The surface this nanobody covers is made mostly of strands and their adjoining loops. It belongs to the target, an ArsR family transcriptional regulator from Thermoprotei, possibly one domain of the full protein.

Target sequence: MVLKISKSNILKIILDELEEAGGAMRDKDLFEILRRDIPDLSMKEFIRYLLILEFNGCIDVSTIGENLRAVNLIKKCQEKEESSSEEES

Starting nanobody: QVQLQESGGGLVQAGGSLRLSCAASGTTISTSHSGWYRQAPGKEREFVATITINGVTFYADSVKGRFTISRDNAKNTVYLQMNSLKPEDTAVYYCAVKEIGSYSTSYEFRYWGQGTQVTVSS

This is the structural model for those sequences.
Amino acid sequence: MVLKISKSNILKIILDELEEAGGAMRDKDLFEILRRDIPDLSMKEFIRYLLILEFNGCIDVSTIGENLRAVNLIKKCQEKEESSSEEES
Amino acid sequence: QVQLQESGGGLVQAGGSLRLSCAASGTTISTSHSGWYRQAPGKEREFVATITINGVTFYADSVKGRFTISRDNAKNTVYLQMNSLKPEDTAVYYCAVKEIGSYSTSYEFRYWGQGTQVTVSS
Repeated sequence: MVLKISKSNILKIILDELEEAGGAMRDKDLFEILRRDIPDLSMKEFIRYLLILEFNGCIDVSTIGENLRAVNLIKKCQEKEESSSEEES
Repeated sequence: QVQLQESGGGLVQAGGSLRLSCAASGTTISTSHSGWYRQAPGKEREFVATITINGVTFYADSVKGRFTISRDNAKNTVYLQMNSLKPEDTAVYYCAVKEIGSYSTSYEFRYWGQGTQVTVSS
């Protein structure tokens, strides 16, 4: 249990790695880095995490050359996100 | 109404240099991925270089170390500096742009210029 990395922690690791790389990495390079911390990470799971980040506007995943897919940092998404619960009584 | 206008192509001796320019209108280079592709007669269009929205660059192995992609966001223009040109670099060079944002769901470059001819003589 303690060795399990939470979903939010994995997303943060992805964003941190992209920032350290100057804002873009090949998807396969990012996948290999994540597997060092998560040896059992599948490509399917990795793609799912990328989709989450892309849906939230944090990254862009684009084919930018022949057989070259890059993961691009758009913004470092914040943990805190409270906008939809403002209106109460 | 996105328009990409390439310029700077021409005839050059092997070993020489050229600088290609791609002026964009109707799209913003600073929030886009930009790239250069080329196509020689009878061959498929091939990747040359890309610069991402963050300024990170990627190159085809055949041009790495000889070509440099850059951009000037204030002029909304992308450049390709080509040094140490070889006859094998002879091709039509195309500028390409891929916007990011709410309607950009395609993984491929959406906008392409008309191309500029580069001919490298031996």

Every structure and every effect on binding described here is a computer prediction, not a measurement. Residues are numbered sequentially along each chain, without an antibody numbering scheme. Substitutions are always in the binder, and target residues are marked as such. Each candidate is made from, and compared with, the best design so far, called the incumbent.

## Candidate 1

Problem: What does Y107T/F109Q, in CDR3, do to the starting design?

Solution: Predicted binding is about the same, and the starting design stays. Y107 lies against target V61 and shares a backbone hydrogen bond with target T63, while F109 grazes target T63 and I64. Neither replacement keeps a steady contact, so the contacts do not explain the tie.

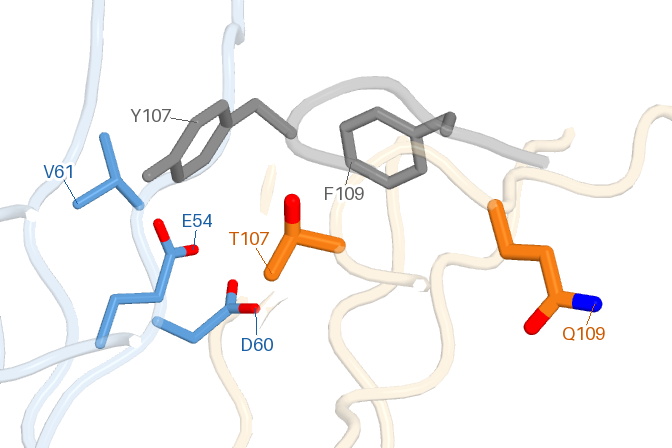
Y107T/F109Q near target E54, D60 and V61, with the old binder overlaid on the new pose: old side chains gray, new ones orange, target residues blue. In every panel, a dashed line is a polar contact in that particular model; the discussion ignores those that don't recur across predictions.

## Candidate 2

Problem: How does T52V/I53L, in CDR2, fare?

Solution: It is computed to be unfavorable. In the incumbent, T52 rests on target N72, and I53 brushes target L73 and I74. The candidate has no reliable pose, leaving the cause unclear.

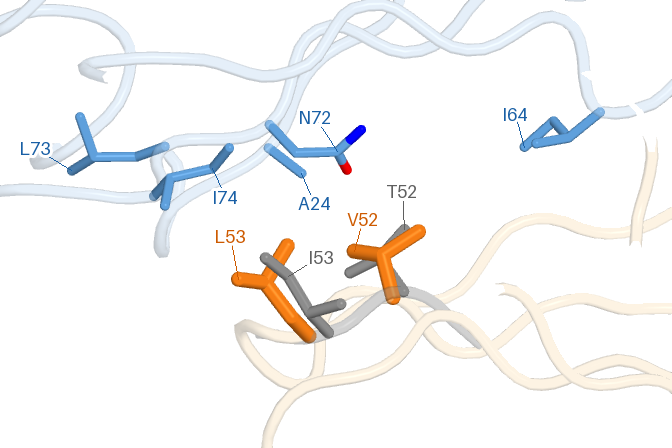
T52V/I53L with target A24, I64, N72, L73 and I74.

## Candidate 3

Problem: What follows from placing two arginines in CDR3, S102R/Y107R?

Solution: Predicted binding is stronger, and this becomes the incumbent. R107 keeps the tyrosine's contacts with target V61 and T63 and adds a salt bridge to helical target E54, despite the like charge of target R69 nearby. Binder H33 and K98 also gain hydrogen bonds. Position 102 has no steady contact before or after, so R107 is the likelier contributor, though it is not tested alone.

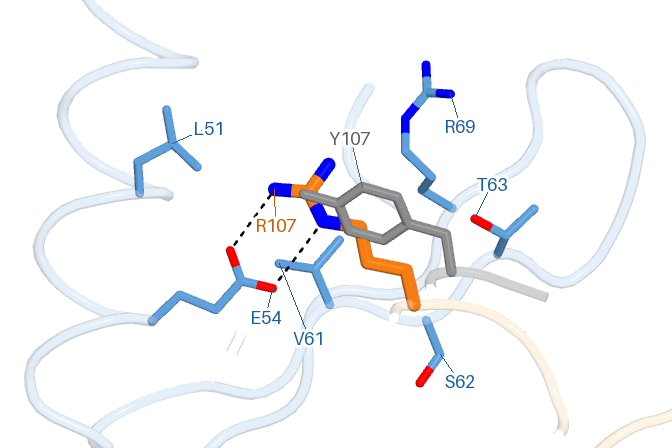
Y107R with target E54, V61, T63 and R69.

## Candidate 4

Problem: What is the effect of F109I, in CDR3?

Solution: The candidate is inferior by the score. The light touch of F109 on target T63 and I64 disappears, as does the bridge from binder R107 to target E54. The ring may help position the loop.

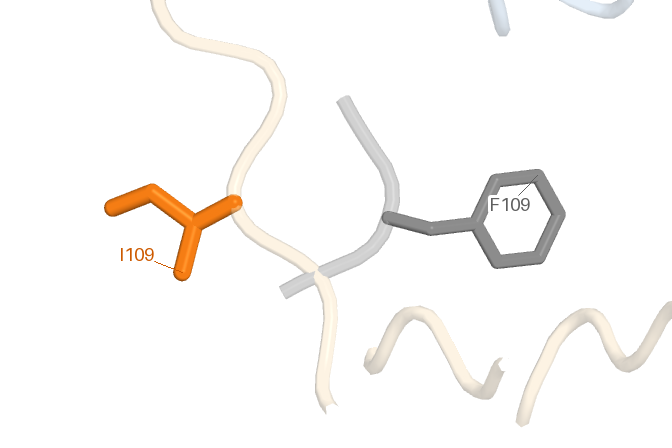
F109I, with the old binder overlaid on the new pose and no target residue close enough to draw.

## Candidate 5

Problem: How does F58Y/S104D, spanning CDR2 and CDR3, compare?

Solution: Predicted binding is weaker. F58 lies across target A24, M25, R26, I64 and A70; tyrosine hydrogen-bonds to the target M25 backbone but loses target R26. S104 skims target E54, whereas D104, which shares that glutamate's charge, has no steady contact. Either change could be responsible.

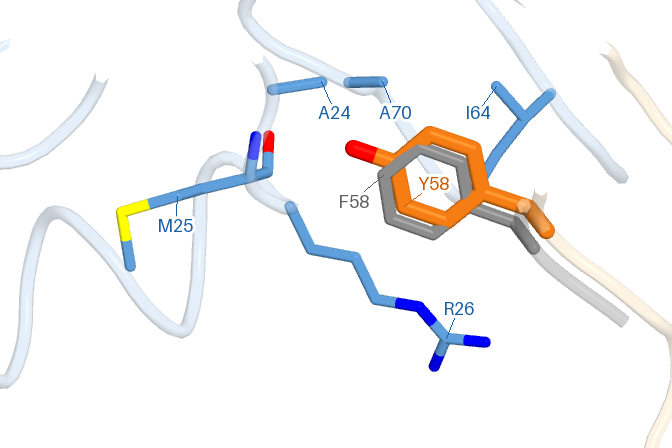
F58Y with target A24, M25, R26, I64 and A70.

## Candidate 6

Problem: What happens with R107Q/E108T, in CDR3?

Solution: The pair is computed to be unfavorable. Neutral Q107 keeps the contacts with target V61 and T63 but cannot form the salt bridge to target E54. The shorter T108 only grazes target T63, which E108 rests against. Both losses may matter.

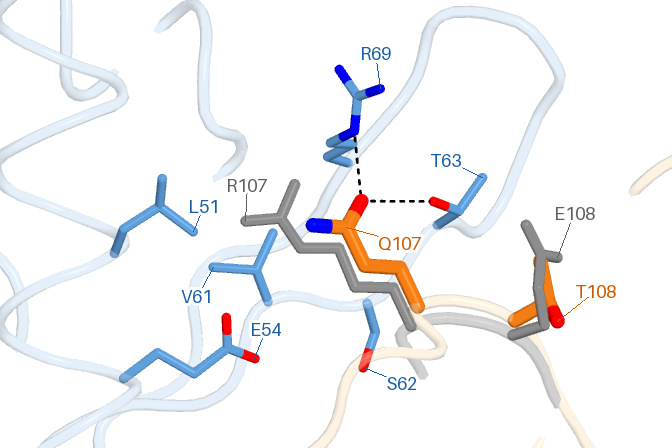
R107Q/E108T with target E54, V61, T63 and R69.

## Candidate 7

Problem: How does CDR3 respond to K98D/E108N?

Solution: Predicted binding is much weaker. K98 forms a salt bridge with target D60 and hydrogen bonds with target S62 and the target V61 backbone, while E108 meets target T63. No dependable pose emerges for the candidate. An aspartate facing target D60 would plausibly be repelled, although N108 may contribute.

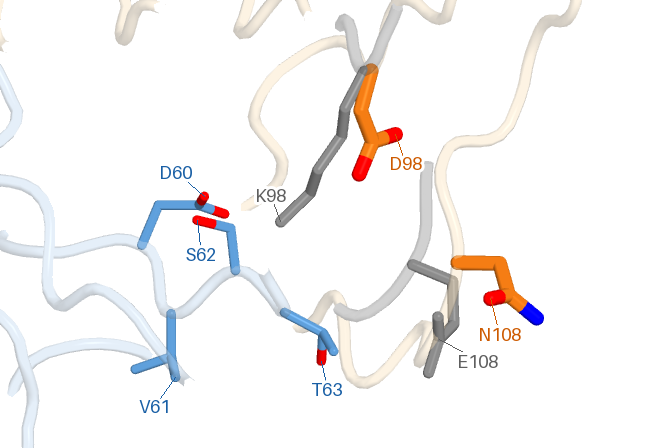
K98D/E108N with target D60, V61, S62 and T63.

## Candidate 8

Problem: What comes of N54I in CDR2 together with S104Y in CDR3?

Solution: By the score, the result is far inferior. N54 sits against target G23 and hydrogen-bonds to the target L73 backbone, which an isoleucine side chain cannot do. Tyrosine adds bulk where S104 skims target E54. The pose is uncertain, and the two effects cannot be separated.

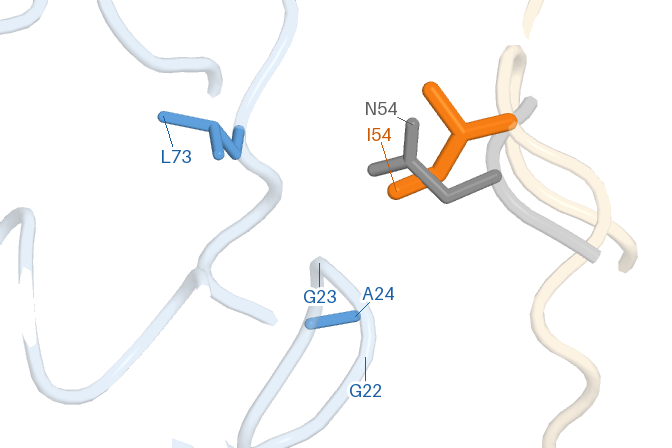
N54I with target G22, G23, A24 and L73.

## Candidate 9

Problem: How does V56N/K98H, in CDR2 and CDR3, turn out?

Solution: It is computed to be strongly unfavorable, with no convincing pose. Polar asparagine replaces the valine resting on target A24. Histidine, shorter than lysine and mostly neutral, is probably a poor partner for target D60. Either could account for the drop.

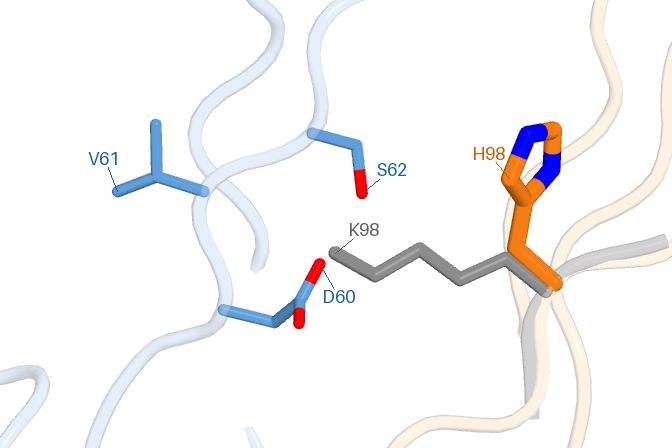
K98H, overlaid on the earlier design's pose, with target D60, V61 and S62.

## Candidate 10

Problem: What does T52F, in CDR2, do on its own?

Solution: Predicted binding is much stronger, making this the incumbent. Threonine reaches only target N72, while phenylalanine also covers target A24, I64 and A70. The ring appears to bury a nonpolar patch that the smaller residue cannot span. Nearby, binder T50 loses its packing with target I64, and binder N54 trades packing with target G23 for a hydrogen bond to the target G22 backbone.

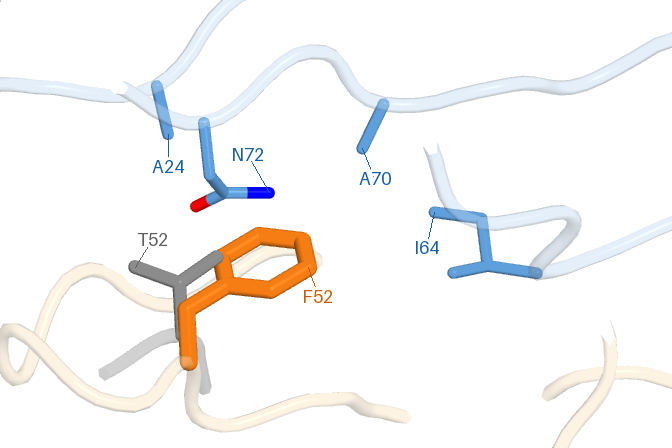
T52F with target A24, I64, A70 and N72.

## Candidate 11

Problem: What is the outcome of F58A/F109H, in CDR2 and CDR3?

Solution: The candidate is far inferior by the score and cannot be placed reliably. F58 covers target M25, R26, I64 and A70, and F109 now lies against target I64. Alanine removes one ring and histidine makes the other polar, so lost nonpolar contact is a likely cause.

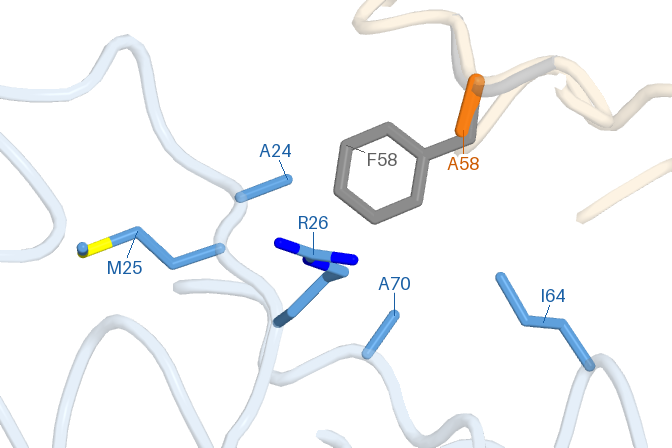
F58A, overlaid on the earlier design's pose, with target A24, M25, R26, I64 and A70.

## Candidate 12

Problem: How does K98N, in CDR3, fare alone?

Solution: Predicted binding is far weaker, and the pose is unresolved. Asparagine can hydrogen-bond, but it lacks the reach and charge with which K98 engages target D60, V61 and S62. This single substitution suggests that losing the lysine could also explain candidates 7 and 9.

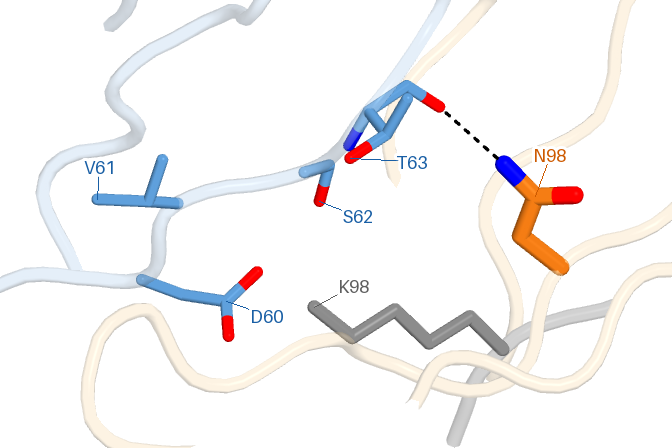
K98N with target D60, V61, S62 and T63.

## Candidate 13

Problem: What does F58L do in CDR2?

Solution: It is computed to be highly unfavorable. Leucine keeps target R26 and I64 but gives up target M25 and A70. Being nonpolar seems insufficient here; the patch apparently needs the breadth of a ring.

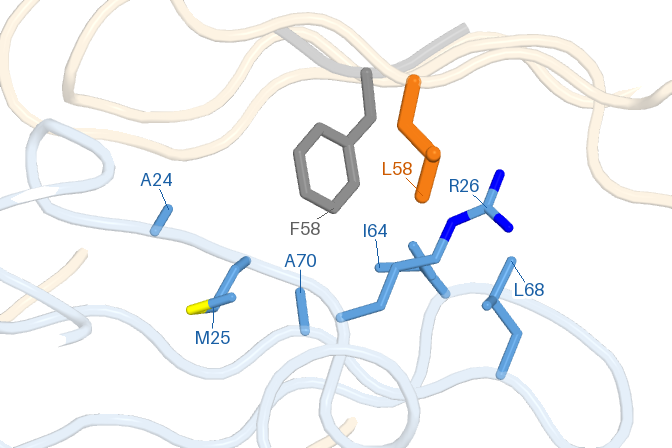
F58L with target M25, R26, I64 and A70.

## Candidate 14

Problem: How does H33T/N54R, in CDR1 and CDR2, compare?

Solution: It is far inferior by the score. H33 hydrogen-bonds to target D60 and leans on target N72; threonine merely brushes the latter. R54 exchanges hydrogen bonds to the target G22 and G23 backbone for a salt bridge with target E19 and contact with target L73. Binder F52 also loses target I64. The new bridge apparently cannot offset the combined losses.

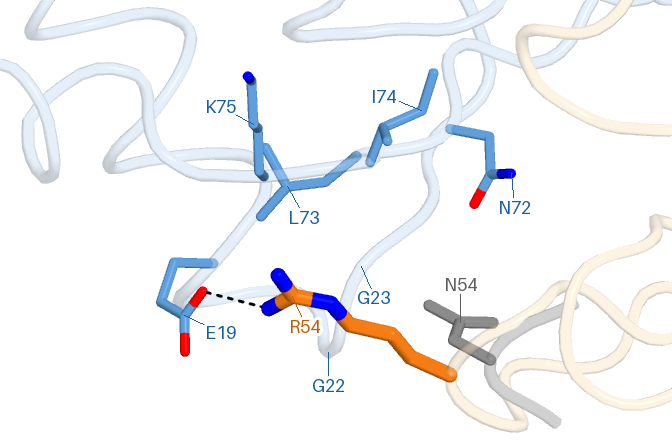
N54R with target E19, G22, G23 and L73.

## Candidate 15

Problem: What results from T50Y, in CDR2?

Solution: Predicted binding is much weaker. T50 only just reaches target I64, and the tyrosine version has no trustworthy pose. A large ring may not fit here, though the contacts cannot confirm it.

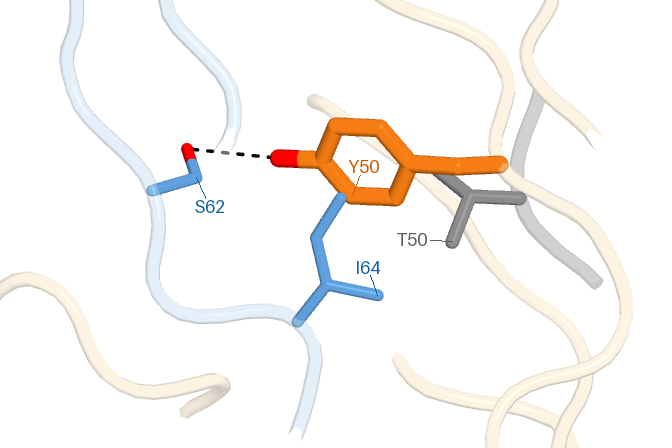
T50Y with target S62 and I64.

## Candidate 16

Problem: What is the effect of V56H/Y103K, in CDR2 and CDR3?

Solution: The pair is computed to be very unfavorable. H56 keeps the valine's contact with target A24 and adds packing and a backbone hydrogen bond at target G22, while binder N54 loses its own bond there. Position 103 has no steady contact either way. These changes do not explain so large a drop.

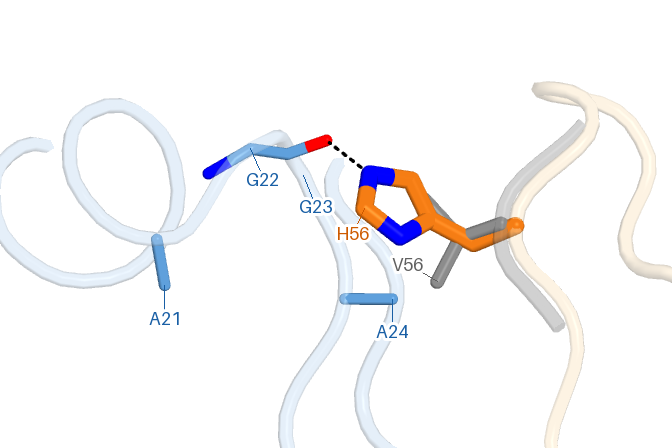
V56H with target G22, G23 and A24.

## Candidate 17

Problem: How does N54M/R102F, in CDR2 and CDR3, perform?

Solution: The candidate is inferior by the score. Methionine rests on target L73 but forfeits the asparagine's hydrogen bonds to the target G22 and G23 backbone. Neither residue at 102 holds a steady contact, so the missing bonds are the likelier cause.

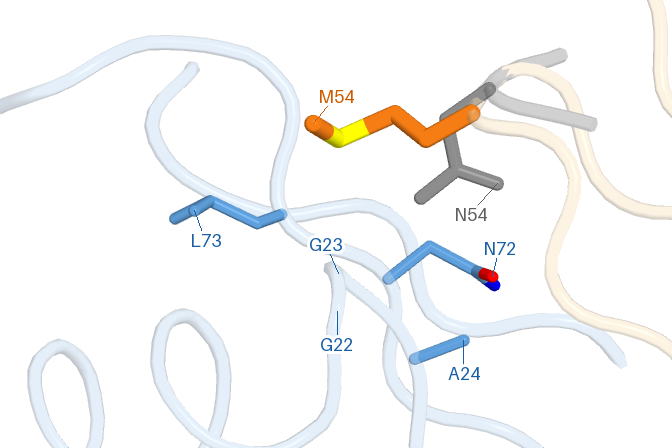
N54M with target G22, G23 and L73.

## Candidate 18

Problem: What happens with I53F/F58W, in CDR2?

Solution: Predicted binding is stronger, and the candidate becomes the incumbent. F53 settles against target I74, which isoleucine only grazes. W58 keeps target M25, R26 and A70, lets go of target I64, and adds target A24 and L68. Broader ring contact probably outweighs the hydrogen bond that binder N54 and K98 each lose, but the credit cannot be divided between the substitutions.

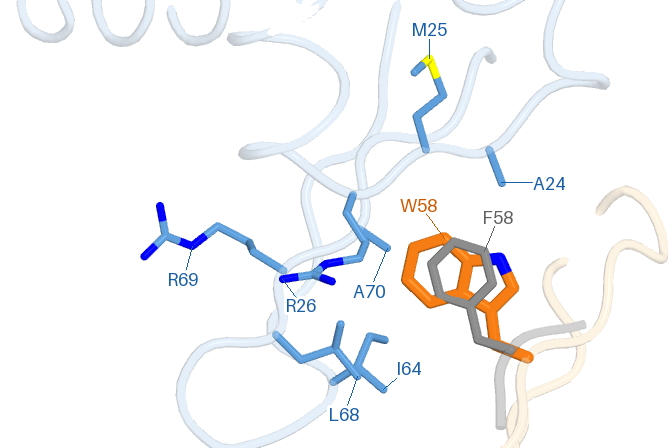
F58W with target A24, M25, R26, L68 and A70.

## Candidate 19

Problem: What does F52L/W58F do in CDR2?

Solution: It is computed to be strongly unfavorable. Of the patch under F52, leucine keeps only target A70, and F58 loses target A24, M25 and A70. Binder N54, V56 and K98 shed contacts too. Phenylalanine serves at 58 in earlier incumbents, so suspicion falls on L52, though it is not tested alone.

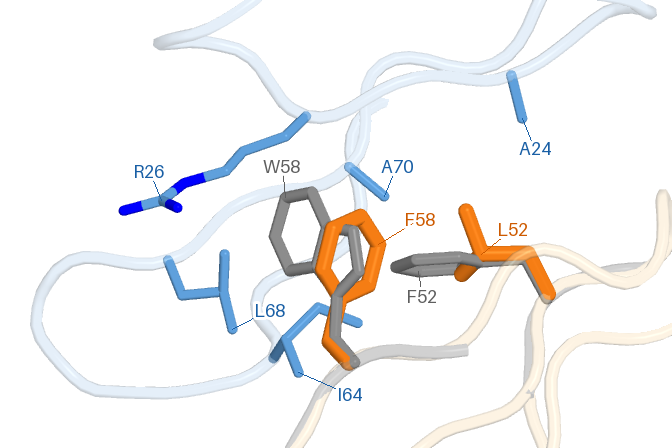
F52L/W58F, with the old binder overlaid on the new pose, near target A24, R26, I64, L68 and A70.

## What this target wants

The best design is candidate 18, which carries T52F/I53F/F58W/S102R/Y107R. Its modelled interface is confident, and its predicted binding is much stronger than that of the starting design.

Final sequence: QVQLQESGGGLVQAGGSLRLSCAASGTTISTSHSGWYRQAPGKEREFVATIFFNGVTWYADSVKGRFTISRDNAKNTVYLQMNSLKPEDTAVYYCAVKEIGRYSTSREFRYWGQGTQVTVSS

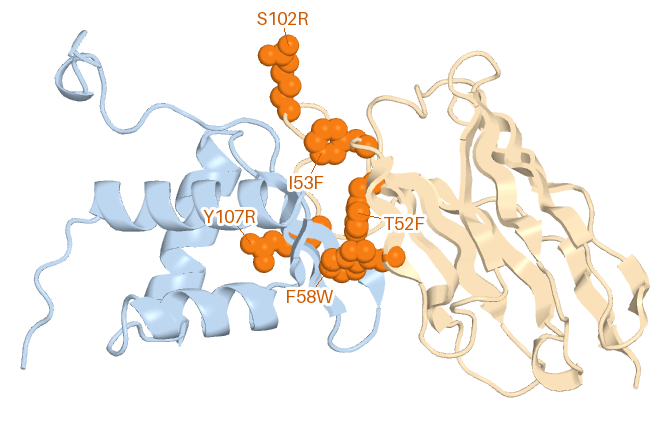
The final complex, with the target pale blue, the binder pale orange and side chains that differ from the start as orange spheres.

The predictions favor broad aromatic side chains in CDR2. Binder F52 covers target A24, I64, A70 and N72, and W58 extends that cover to target M25, R26 and L68. F53, introduced together with W58, meets target I74. Binder F109 and the untested framework residues Y37 and F47 gather around target I64.

They also favor long, positive side chains opposite the target's acids: binder K98 at target D60, and binder R107 at target E54, beside a backbone hydrogen bond to target T63. R102 comes along with no evident role. With less direct support, they favor keeping binder H33 and N54 for hydrogen bonds, V56 against target A24, and E108 against target T63.

The changes to avoid, by these predictions, are replacing the rings at binder 52, 58 or 109 with smaller aliphatic residues, removing the positive charge at 98, giving up the backbone hydrogen bonding of N54, and putting a bulky tyrosine at 50.